The target is the S1 motif domain of small ribosomal subunit protein bS1 from Helicobacter pylori, a family of domains best known for binding RNA. Target sequence: DSVIQGKVVSIKDFGVFINADGIDVLIKNEDLNPLKKDEIKIGQEITCVVVAIEKSNNKVRASVH

The binder is a nanobody, whose three variable loops are CDR1, CDR2 and CDR3. Starting sequence: QVQLVESGGGLVQAGGSLRLSCGASGTISSMLVMGWYRQASGKQRELVASIYSNGNLLYADSVKGRFTISRDNAKNTVYLQMNSLKPEDTAVYYCKATRRDRGGIVKYWGQGTQVTVSS

Here is the predicted structure of the unmutated complex.
């Protein structure tokens, strides 16, 4: 649960959303390094570490590093 | 508390190889991700390679095909095998480990080991 893998579903100016087993997970721009945002594609698999869970909106934030 | 200690750095000619080791005072099997970072003089620290607890790997583009990260839980050690070294690989290499603790994510850094690649 603390290490997750998901597919990119959207790319925003502030980060990238991945979907891991039906859960949307935000990776902010500063948490993507060394992945280069301009080379990330929809459907790409990304492995990351859960850093926070925001209960108010049921959102998960993660970091590649 | 976990302490990380790097070893294996040194001076090597371009095209050569080095193997870095990162020994941990606590078990590495509980780490969510372990990795190697490097910092060249006058530059920001950058991630080189990571190994996640699920076995997945991540490499910086600049080292793909030349460097291999691995771990040995029995020896409580993470390795970076560096082949086909180039002068631009010259940097201080740091080991990092990330663990979830009761209060959240905890990150540990080693002291660094110098790698110098001469042309």
């Amino acid at each position: 649960d603390s290490v997750i893998q998901g597919k990119v579903v959207s790319i925003k100016d502030f980060g990238v959303f991945i979907n891991a087993d039906g859960i949307d997970v935000l990776i902010k721009n500063e948490d993507l390094n060394p992945l280069k945002k301009d080379e990330i594609k929809i459907g790409q698999e990304i492995t990351c570490v859960v850093v926070a869970i925001e209960k108010s909106n049921n959102k998960v934030r993660a970091s590649v590093h | 508390q976990v302490q990380l200690v790097e070893s294996g750095g040194g001076l090597v000619q371009a095209g050569g190889s080095l193997r870095l080791s990162c020994g941990a005072s606590g078990t590495i099997s509980s780490m969510l991700v372990m990795g190697w970072y490097r910092q060249a003089s006058g530059k920001q620290r950058e991630l080189v390679a990571s190994i996640y607890s699920n076995g997945n790997l991540l490499y910086a583009d600049s080292v793909k095909g030349r460097f291999t990260i691995s771990r040995d839980n029995a020896k409580n050690t993470v390795y970076l095998q560096m082949n086909s070294l180039k002068p631009e690989d010259t940097a201080v290499y740091y080991c990092k480990a990330t663990r979830r603790d009761r209060g959240g994510i905890v990150k540990y850094w080693g002291q660094g080991t110098q790698v110098t690649v001469s042309s």

Residues are numbered sequentially along each chain. The site on the target combines strand residues V3, Q5, T47, C48, V49, V50, V51 and S63 with loop residues S2, P34, L35, V64 and H65. Valines give it a greasy middle, while S2, Q5, T47, S63 and H65 offer polar partners. Exposed backbone offers more hydrogen bonds.

Every structure and binding effect described here is computed, not measured at the bench. Each step changes the baseline, the best design so far, and a mutation is kept only if the prediction improves.

## Step 1: D101Y + K107R

What happens when two CDR3 residues change together? In the starting design, D101 has no steady contact with the target, and K107 only grazes the target's H65.

Prediction: The pair is predicted to stabilize the complex, and both mutations join the baseline. Y101 still has no steady contact. R107 now hydrogen-bonds to the target's S63 and to the backbone of H65. Arginine's larger, charged, hydrogen-bonding group probably helps, though the pair is not separated.

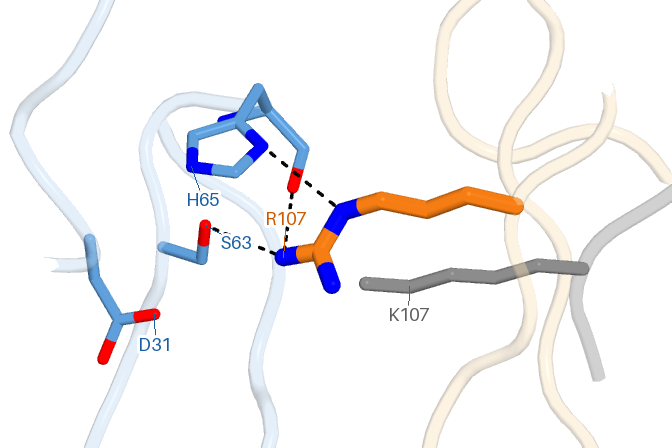
K107R, with the old side chain gray, the new one orange and target residues D31, S63 and H65 blue. In every panel, a dashed line is a polar contact in that particular model; the text counts only contacts that most of the models share.

## Step 2: L32I + V33P

Can CDR1 take a reshaped leucine and a proline side by side? L32 lies against the target's S2, V3 and V49, and V33 against V49 and H65.

Prediction: The pair is predicted to be very harmful, so the baseline stands. Yet I32 and P33 keep the same neighbors, and R100 even gains contact with the target's V50. The contacts do not explain the drop. Proline's rigidity may disturb the loop, but that is only an inference.

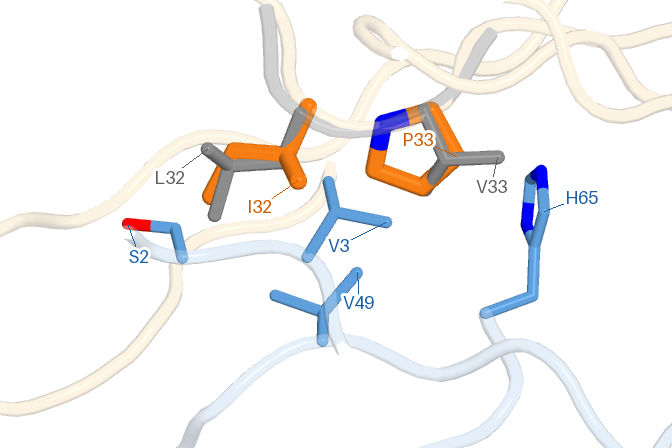
L32I and V33P beside target residues S2, V3, V49 and H65.

## Step 3: Y52F + S53N

How much does the hydroxyl of a CDR2 tyrosine matter? Y52 rests on the target's V3, T47, C48 and V49 and hydrogen-bonds to the backbone of T47 and V64. Its neighbor S53 only brushes V3. The step removes the hydroxyl and enlarges S53.

Prediction: A large loss: the pair is predicted to destabilize the complex strongly, and the baseline is unchanged. F52 keeps all four packing contacts but neither hydrogen bond, while N53 now rests on V3. The missing hydroxyl is a likely cause, though S53N may contribute.

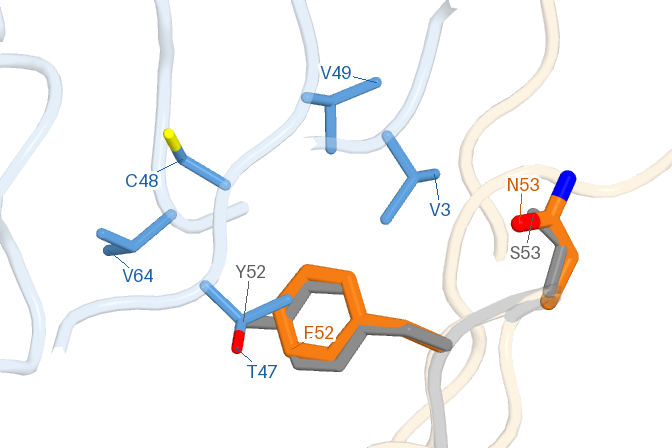
Y52F and S53N beside target residues V3, T47, C48, V49 and V64.

## Step 4: Y52N

What if the same tyrosine becomes a small polar residue? Y52 still supplies packing on the target's V3, T47, C48 and V49, plus hydrogen bonds to the backbone of T47 and V64.

Prediction: Y52N is predicted to be very harmful and is not kept. The model gives no reliable placement for this variant, so its new contacts cannot be read. Asparagine has no aromatic ring and far less surface to cover the valines, which probably matters.

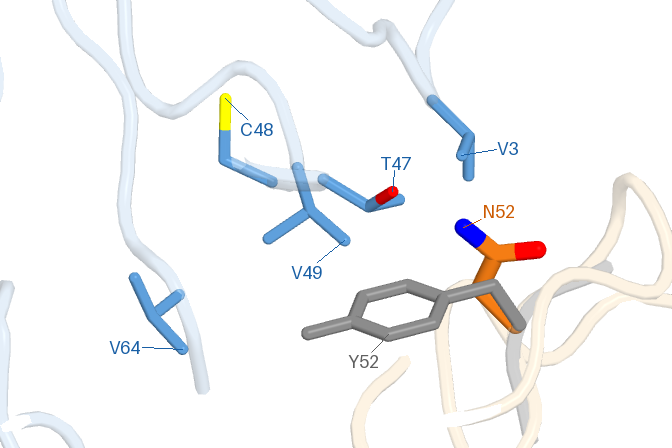
Y52N laid onto the earlier design's pose, with target residues V3, T47, C48, V49 and V64.

## Step 5: T98L

Does a greasier residue suit CDR3 near the target's V49 and H65? T98 makes only marginal contact with both.

Prediction: T98L is predicted to destabilize the complex by a wide margin, leaving the baseline as it is. L98 touches V49 and H65 no more firmly than T98 does, and the binder's V33 loses its packing on V49. Leucine's extra bulk may crowd this area, but the contacts alone do not account for so large a drop.

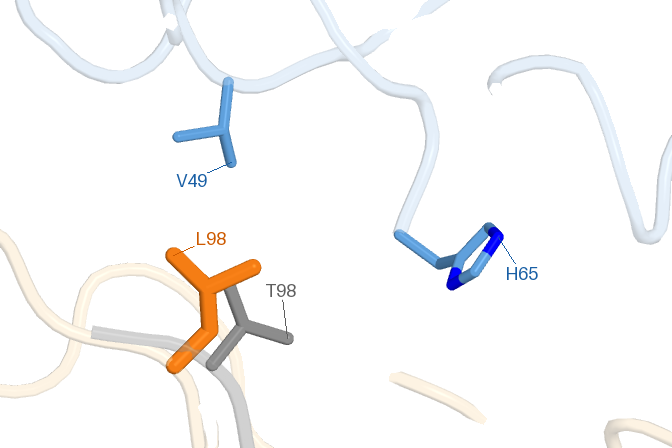
T98L beside target residues V49 and H65.

## Step 6: V33I + I105L

Can two greasy residues be exchanged for other greasy ones? V33 in CDR1 packs on the target's V49 and H65, and I105 in CDR3 packs on V51.

Prediction: The pair is predicted to be helpful, and both mutations enter the baseline. I33 keeps V49 and H65, L105 shifts from V51 to V49, and L32 lets go of V3. A likely reason is that both new side chains remain hydrophobic against a valine-rich surface. Which one contributes more is unknown.

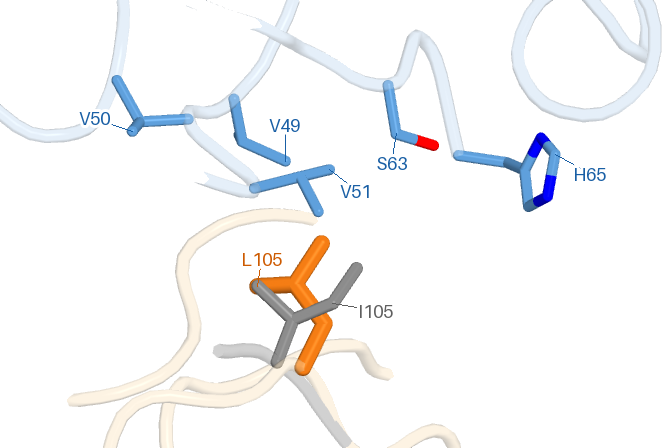
I105L beside target residues V49, V50, V51, S63 and H65.

## Step 7: L57T

Does a residue away from the interface matter? L57 in CDR2 has no steady contact with the target, and this mutation replaces it with a smaller, more polar residue.

Prediction: L57T is predicted to stabilize the complex, and T57 becomes part of the baseline. It makes no steady target contact either, so the interface offers no explanation. Any benefit would have to be indirect.

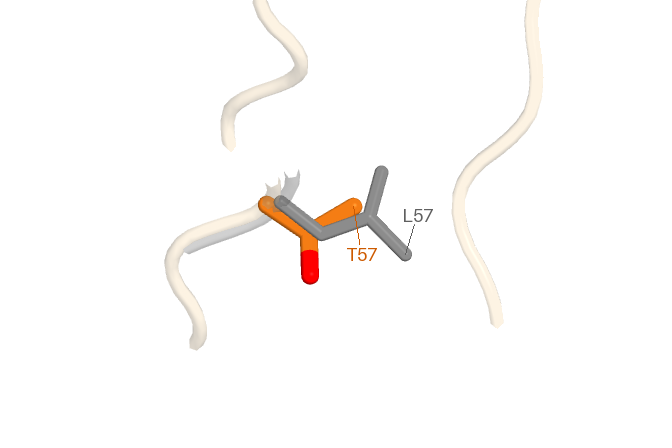
L57T, with no target residue close enough to be drawn.

## Step 8: L105Y

Would an aromatic ring do better at position 105? L105 packs on the target's V49.

Prediction: L105Y is predicted to be very harmful, and L105 stays. Y105 packs on V51 instead of V49. Tyrosine is bulkier than leucine and carries a polar hydroxyl, so it may fit this greasy patch less well.

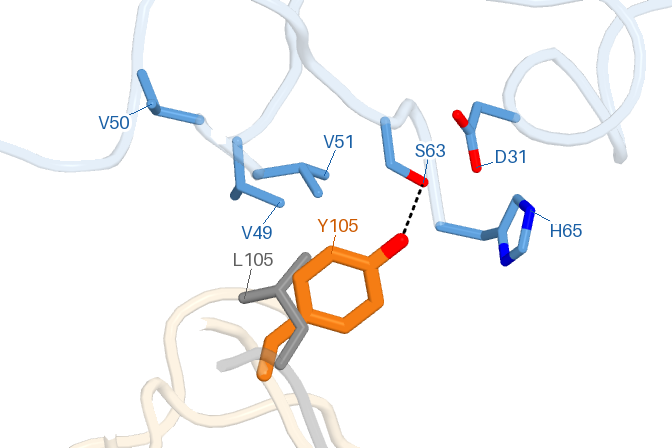
L105Y beside target residues D31, V49, V50, V51, S63 and H65.

## Step 9: I33Y + S53N

What if position 33 becomes aromatic while S53 becomes asparagine? I33 packs on the target's V49 and H65, and S53 barely reaches V3.

Prediction: Together they are predicted to destabilize the complex, and neither is kept. Y33 holds H65 but not V49, and N53 still only grazes V3. Nearby, L32 gains V3 while N54 loses it. The lost packing on V49 may weigh against Y33, although the pair leaves the blame shared.

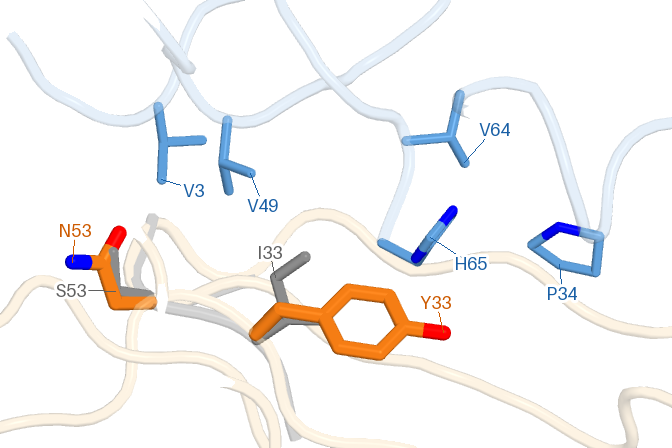
I33Y and S53N beside target residues V3, P34, V49, V64 and H65.

## Step 10: R107L

Can a greasy side chain replace the arginine at position 107? R107 hydrogen-bonds to the target's S63 and to the backbone of H65, and also packs on H65.

Prediction: The change is predicted to be very harmful, so R107 remains. L107 has no steady contact with the target, and R100 loses its hydrogen bond to S2. Leucine cannot replace arginine's side-chain hydrogen bonds, which probably explains much of the drop.

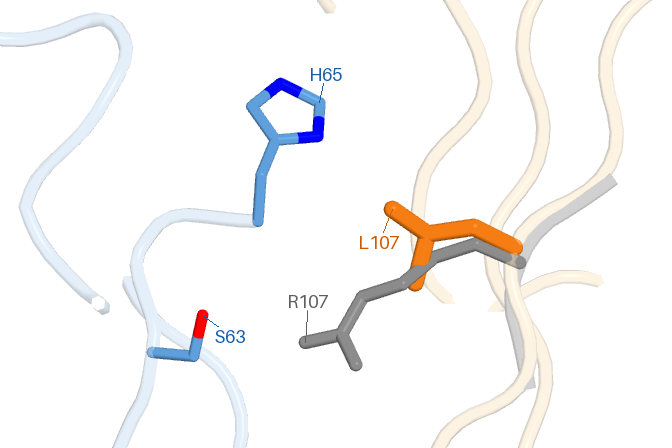
R107L beside target residues S63 and H65.

## Step 11: N56W + R107K

Can a large aromatic in CDR2 be combined with lysine at 107? N56 hydrogen-bonds to the target's Q5 and T47 and packs on T47. R107 bonds to S63 and the H65 backbone and packs on H65.

Prediction: The pair is predicted to destabilize the complex strongly, and the baseline holds. W56 packs on V3, Q5 and T47 but forms no hydrogen bond to them. K107 keeps its packing on H65 and a hydrogen bond there, but loses S63. Fewer polar links are a plausible cause, shared between the two sites.

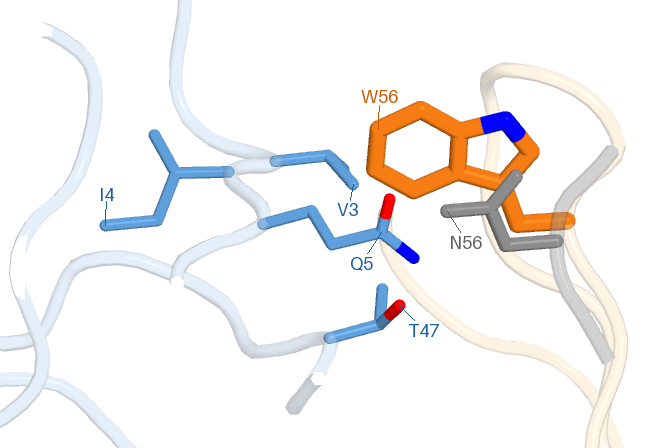
N56W beside target residues V3, I4, Q5 and T47.

## Step 12: I33V + Y52F

What if position 33 returns to valine while Y52 loses its hydroxyl? I33 packs on the target's V49 and H65. Y52 packs on V3, T47, C48 and V49 and hydrogen-bonds to the backbone of T47 and V64.

Prediction: This pair is predicted to be very harmful and is dropped. V33 only grazes its two neighbors, and F52 keeps its packing without the hydrogen bonds. New contacts from L32 to V3, Y37 to P34 and T98 to H65 do not make up for it. The absent hydroxyl again looks important, but the mutations are not separated here.

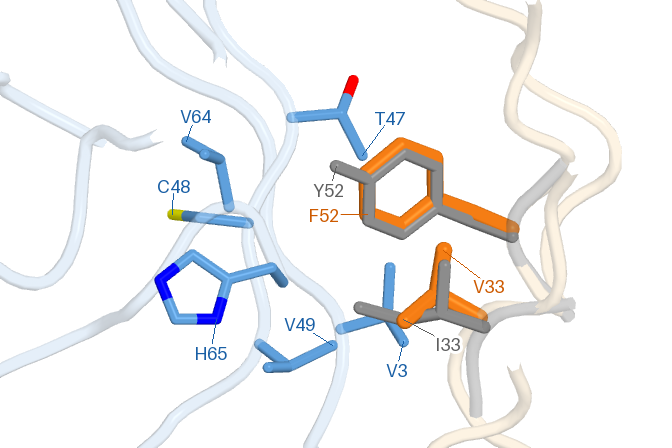
Y52F and I33V beside target residues V3, T47, C48, V49, V64 and H65.

## Step 13: Y52L

Is a greasy side chain without a ring enough at position 52? Y52 combines packing on the target's V3, T47, C48 and V49 with hydrogen bonds to the backbone of T47 and V64.

Prediction: Y52L is predicted to destabilize the complex severely, and Y52 stays. No trustworthy pose emerges, so L52's contacts are unknown. Leucine is hydrophobic but has neither ring nor hydroxyl, which suggests that greasiness alone is not enough.

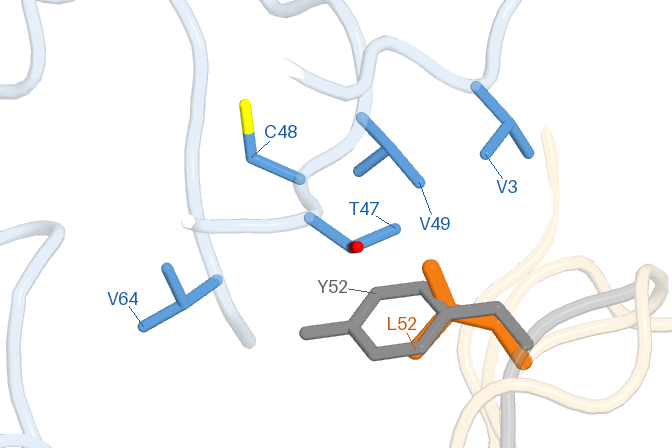
Y52L beside target residues V3, T47, C48, V49 and V64.

## Step 14: K96R + R107S

Can an arginine at 96 partner a small serine at 107? K96 in CDR3 hardly meets the target's H65, whereas R107 bonds to S63 and the H65 backbone and packs on H65.

Prediction: The pair is predicted to be harmful, and the baseline does not change. R96 now packs on H65, but S107 has no steady contact. Serine is probably too short to replace arginine here, and the new contact at 96 does not compensate.

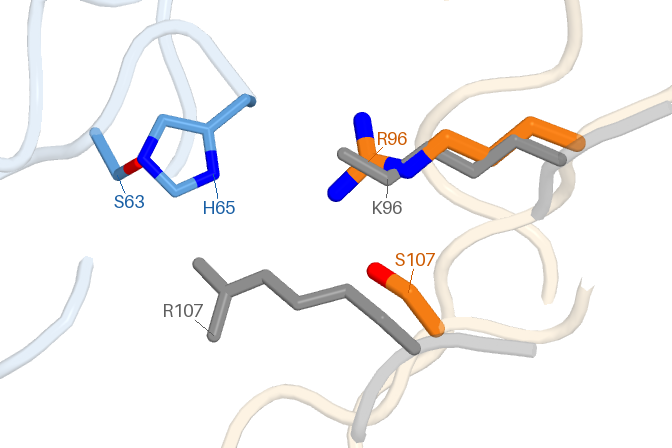
R107S and K96R beside target residues S63 and H65.

## Step 15: K96L + G103L

Do two added leucines help CDR3? K96 barely meets the target's H65, and G103 barely meets V51.

Prediction: The two leucines are predicted to be very harmful and are rejected. L96 does pack on H65, while L103 still only skims V51. The contacts do not explain the loss. Replacing glycine with a bulky residue may restrict the loop, but K96L could be responsible too.

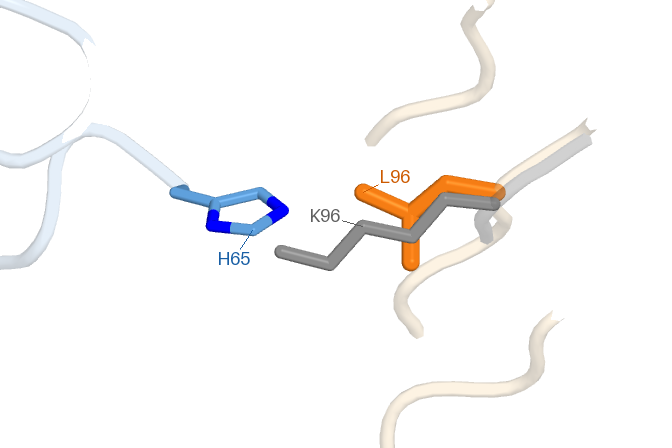
K96L beside target residue H65.

## Step 16: Y52H + N56I

What if both CDR2 anchor positions change at once? Y52 packs on the target's V3, T47, C48 and V49 and bonds to the backbone of T47 and V64. N56 bonds to Q5 and T47 and packs on T47.

Prediction: A severe loss is expected: the pair is predicted to destabilize the complex, and both original residues stay. Neither new side chain has a reliable pose. Isoleucine cannot form N56's side-chain hydrogen bonds, a likely part of the problem, but the share due to Y52H is unknown.

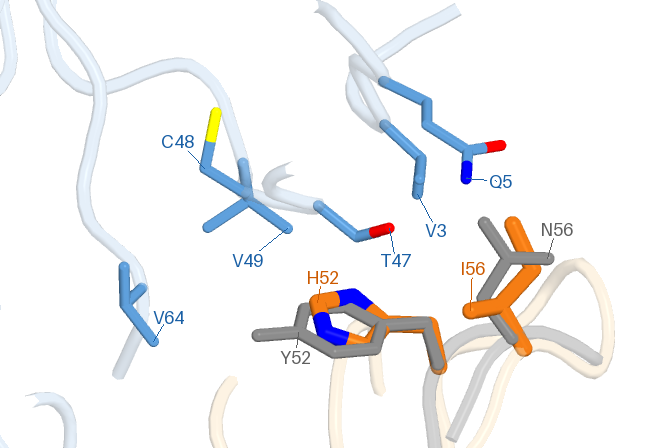
Y52H and N56I beside target residues V3, Q5, T47, C48, V49 and V64.

## Step 17: R107K

Is positive charge alone enough at position 107? R107 bonds to the target's S63 and the H65 backbone and packs on H65. Here lysine is tested by itself.

Prediction: R107K is predicted to be harmful, so arginine is retained. K107 still packs on H65 and hydrogen-bonds to it, but loses S63 and the H65 backbone. Because the charge is unchanged, arginine's broader hydrogen-bonding ability probably makes the difference.

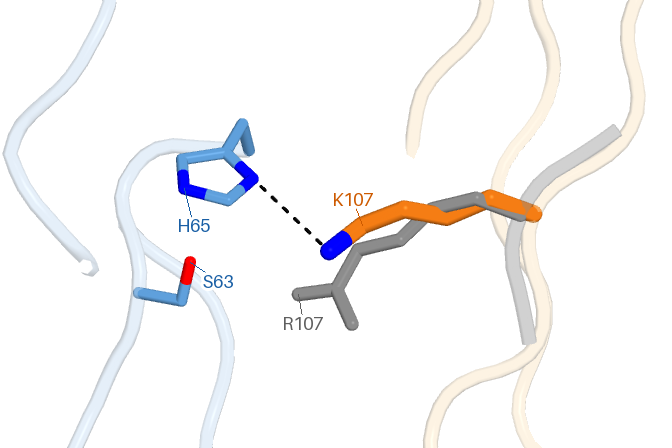
R107K beside target residues S63 and H65.

## Step 18: I33A + N56L

Can a smaller residue at 33 go with a greasy one at 56? I33 packs on the target's V49 and H65. N56 bonds to Q5 and T47 and packs on T47.

Prediction: The combination is predicted to be very harmful and goes no further. A33 keeps only H65, and L56 packs on Q5 and T47 without hydrogen bonds. Y52 loses C48 and R107 loses its packing on H65, despite new contacts from S50 and K96 to H65 and from R100 to the V51 backbone. Less greasy surface at 33 and fewer polar links at 56 may both contribute.

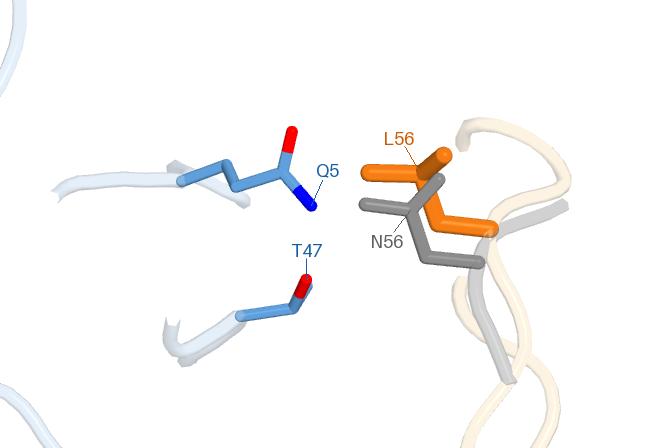
N56L beside target residues Q5 and T47.

## Step 19: I33W

Does the largest aromatic side chain suit position 33? I33 packs on the target's V49 and H65.

Prediction: I33W is predicted to destabilize the complex, and I33 stays. W33 packs on H65 but not V49. L32 gains V3, Y52 gains V64 and T98 gains H65, yet the prediction still falls. Tryptophan's bulk may be a poor match for the space that isoleucine fills.

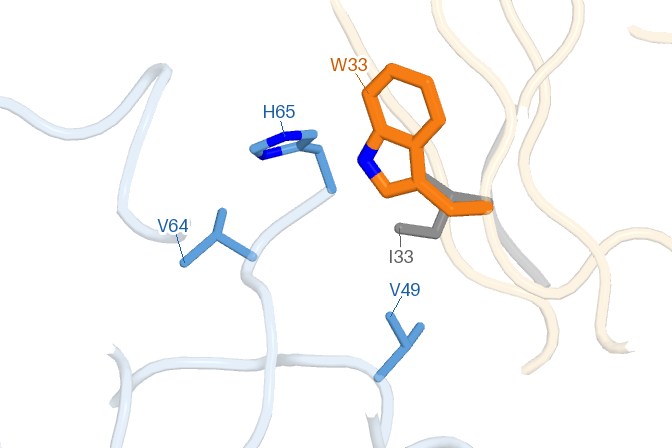
I33W beside target residues V49, V64 and H65.

## The best design

Which design leads at the end? It is the baseline from step 7, carrying D101Y, K107R, V33I, I105L and L57T, and it is predicted to bind far better than the start. Final sequence: QVQLVESGGGLVQAGGSLRLSCGASGTISSMLIMGWYRQASGKQRELVASIYSNGNTLYADSVKGRFTISRDNAKNTVYLQMNSLKPEDTAVYYCKATRRYRGGLVRYWGQGTQVTVSS

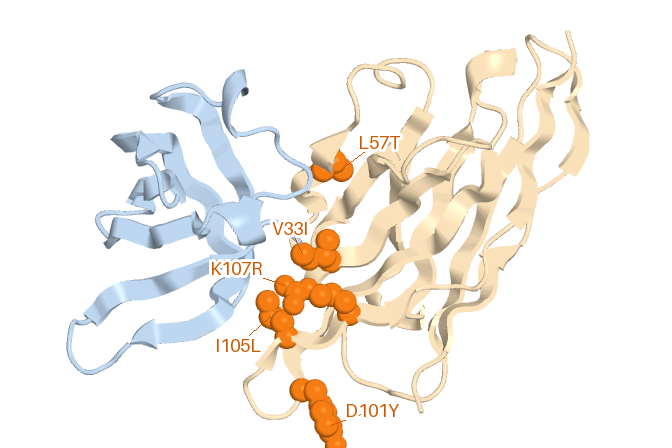
The whole final complex, with the target pale blue, the binder pale orange and the side chains that differ from the start as orange spheres.

## What this target wants from a binder

Which positions carry the interface? The predictions favor Y52 most clearly: an aromatic ring over the target's V3, T47, C48 and V49, with a hydroxyl bonding to the backbone of T47 and V64. Asparagine and leucine each fail alone, while phenylalanine and histidine fail only in pairs.

At 107, arginine is favored for reaching S63 and the H65 backbone. Lysine is worse and leucine much worse on their own; serine is worse in a pair.

At 33, a mid-sized greasy residue facing V49 and H65 looks best. Isoleucine arrives in a helpful pair, and tryptophan alone is worse. At 105, leucine is favored over tyrosine. At 56, keep asparagine's polar links to Q5 and T47: every greasy or aromatic replacement fares far worse, though always alongside another mutation.

What should be avoided? The predictions disfavor leucine at 98, and they advise caution with proline at 33 and leucines at 96 and 103, which are tested only in pairs. L47 on P34, N54 on V3, L58 on L35 and R100 at S2 and V50 also support the modelled interface, but no step tests them. Good contacts alone do not guarantee a better prediction, and L57T shows that a helpful mutation need not touch the target.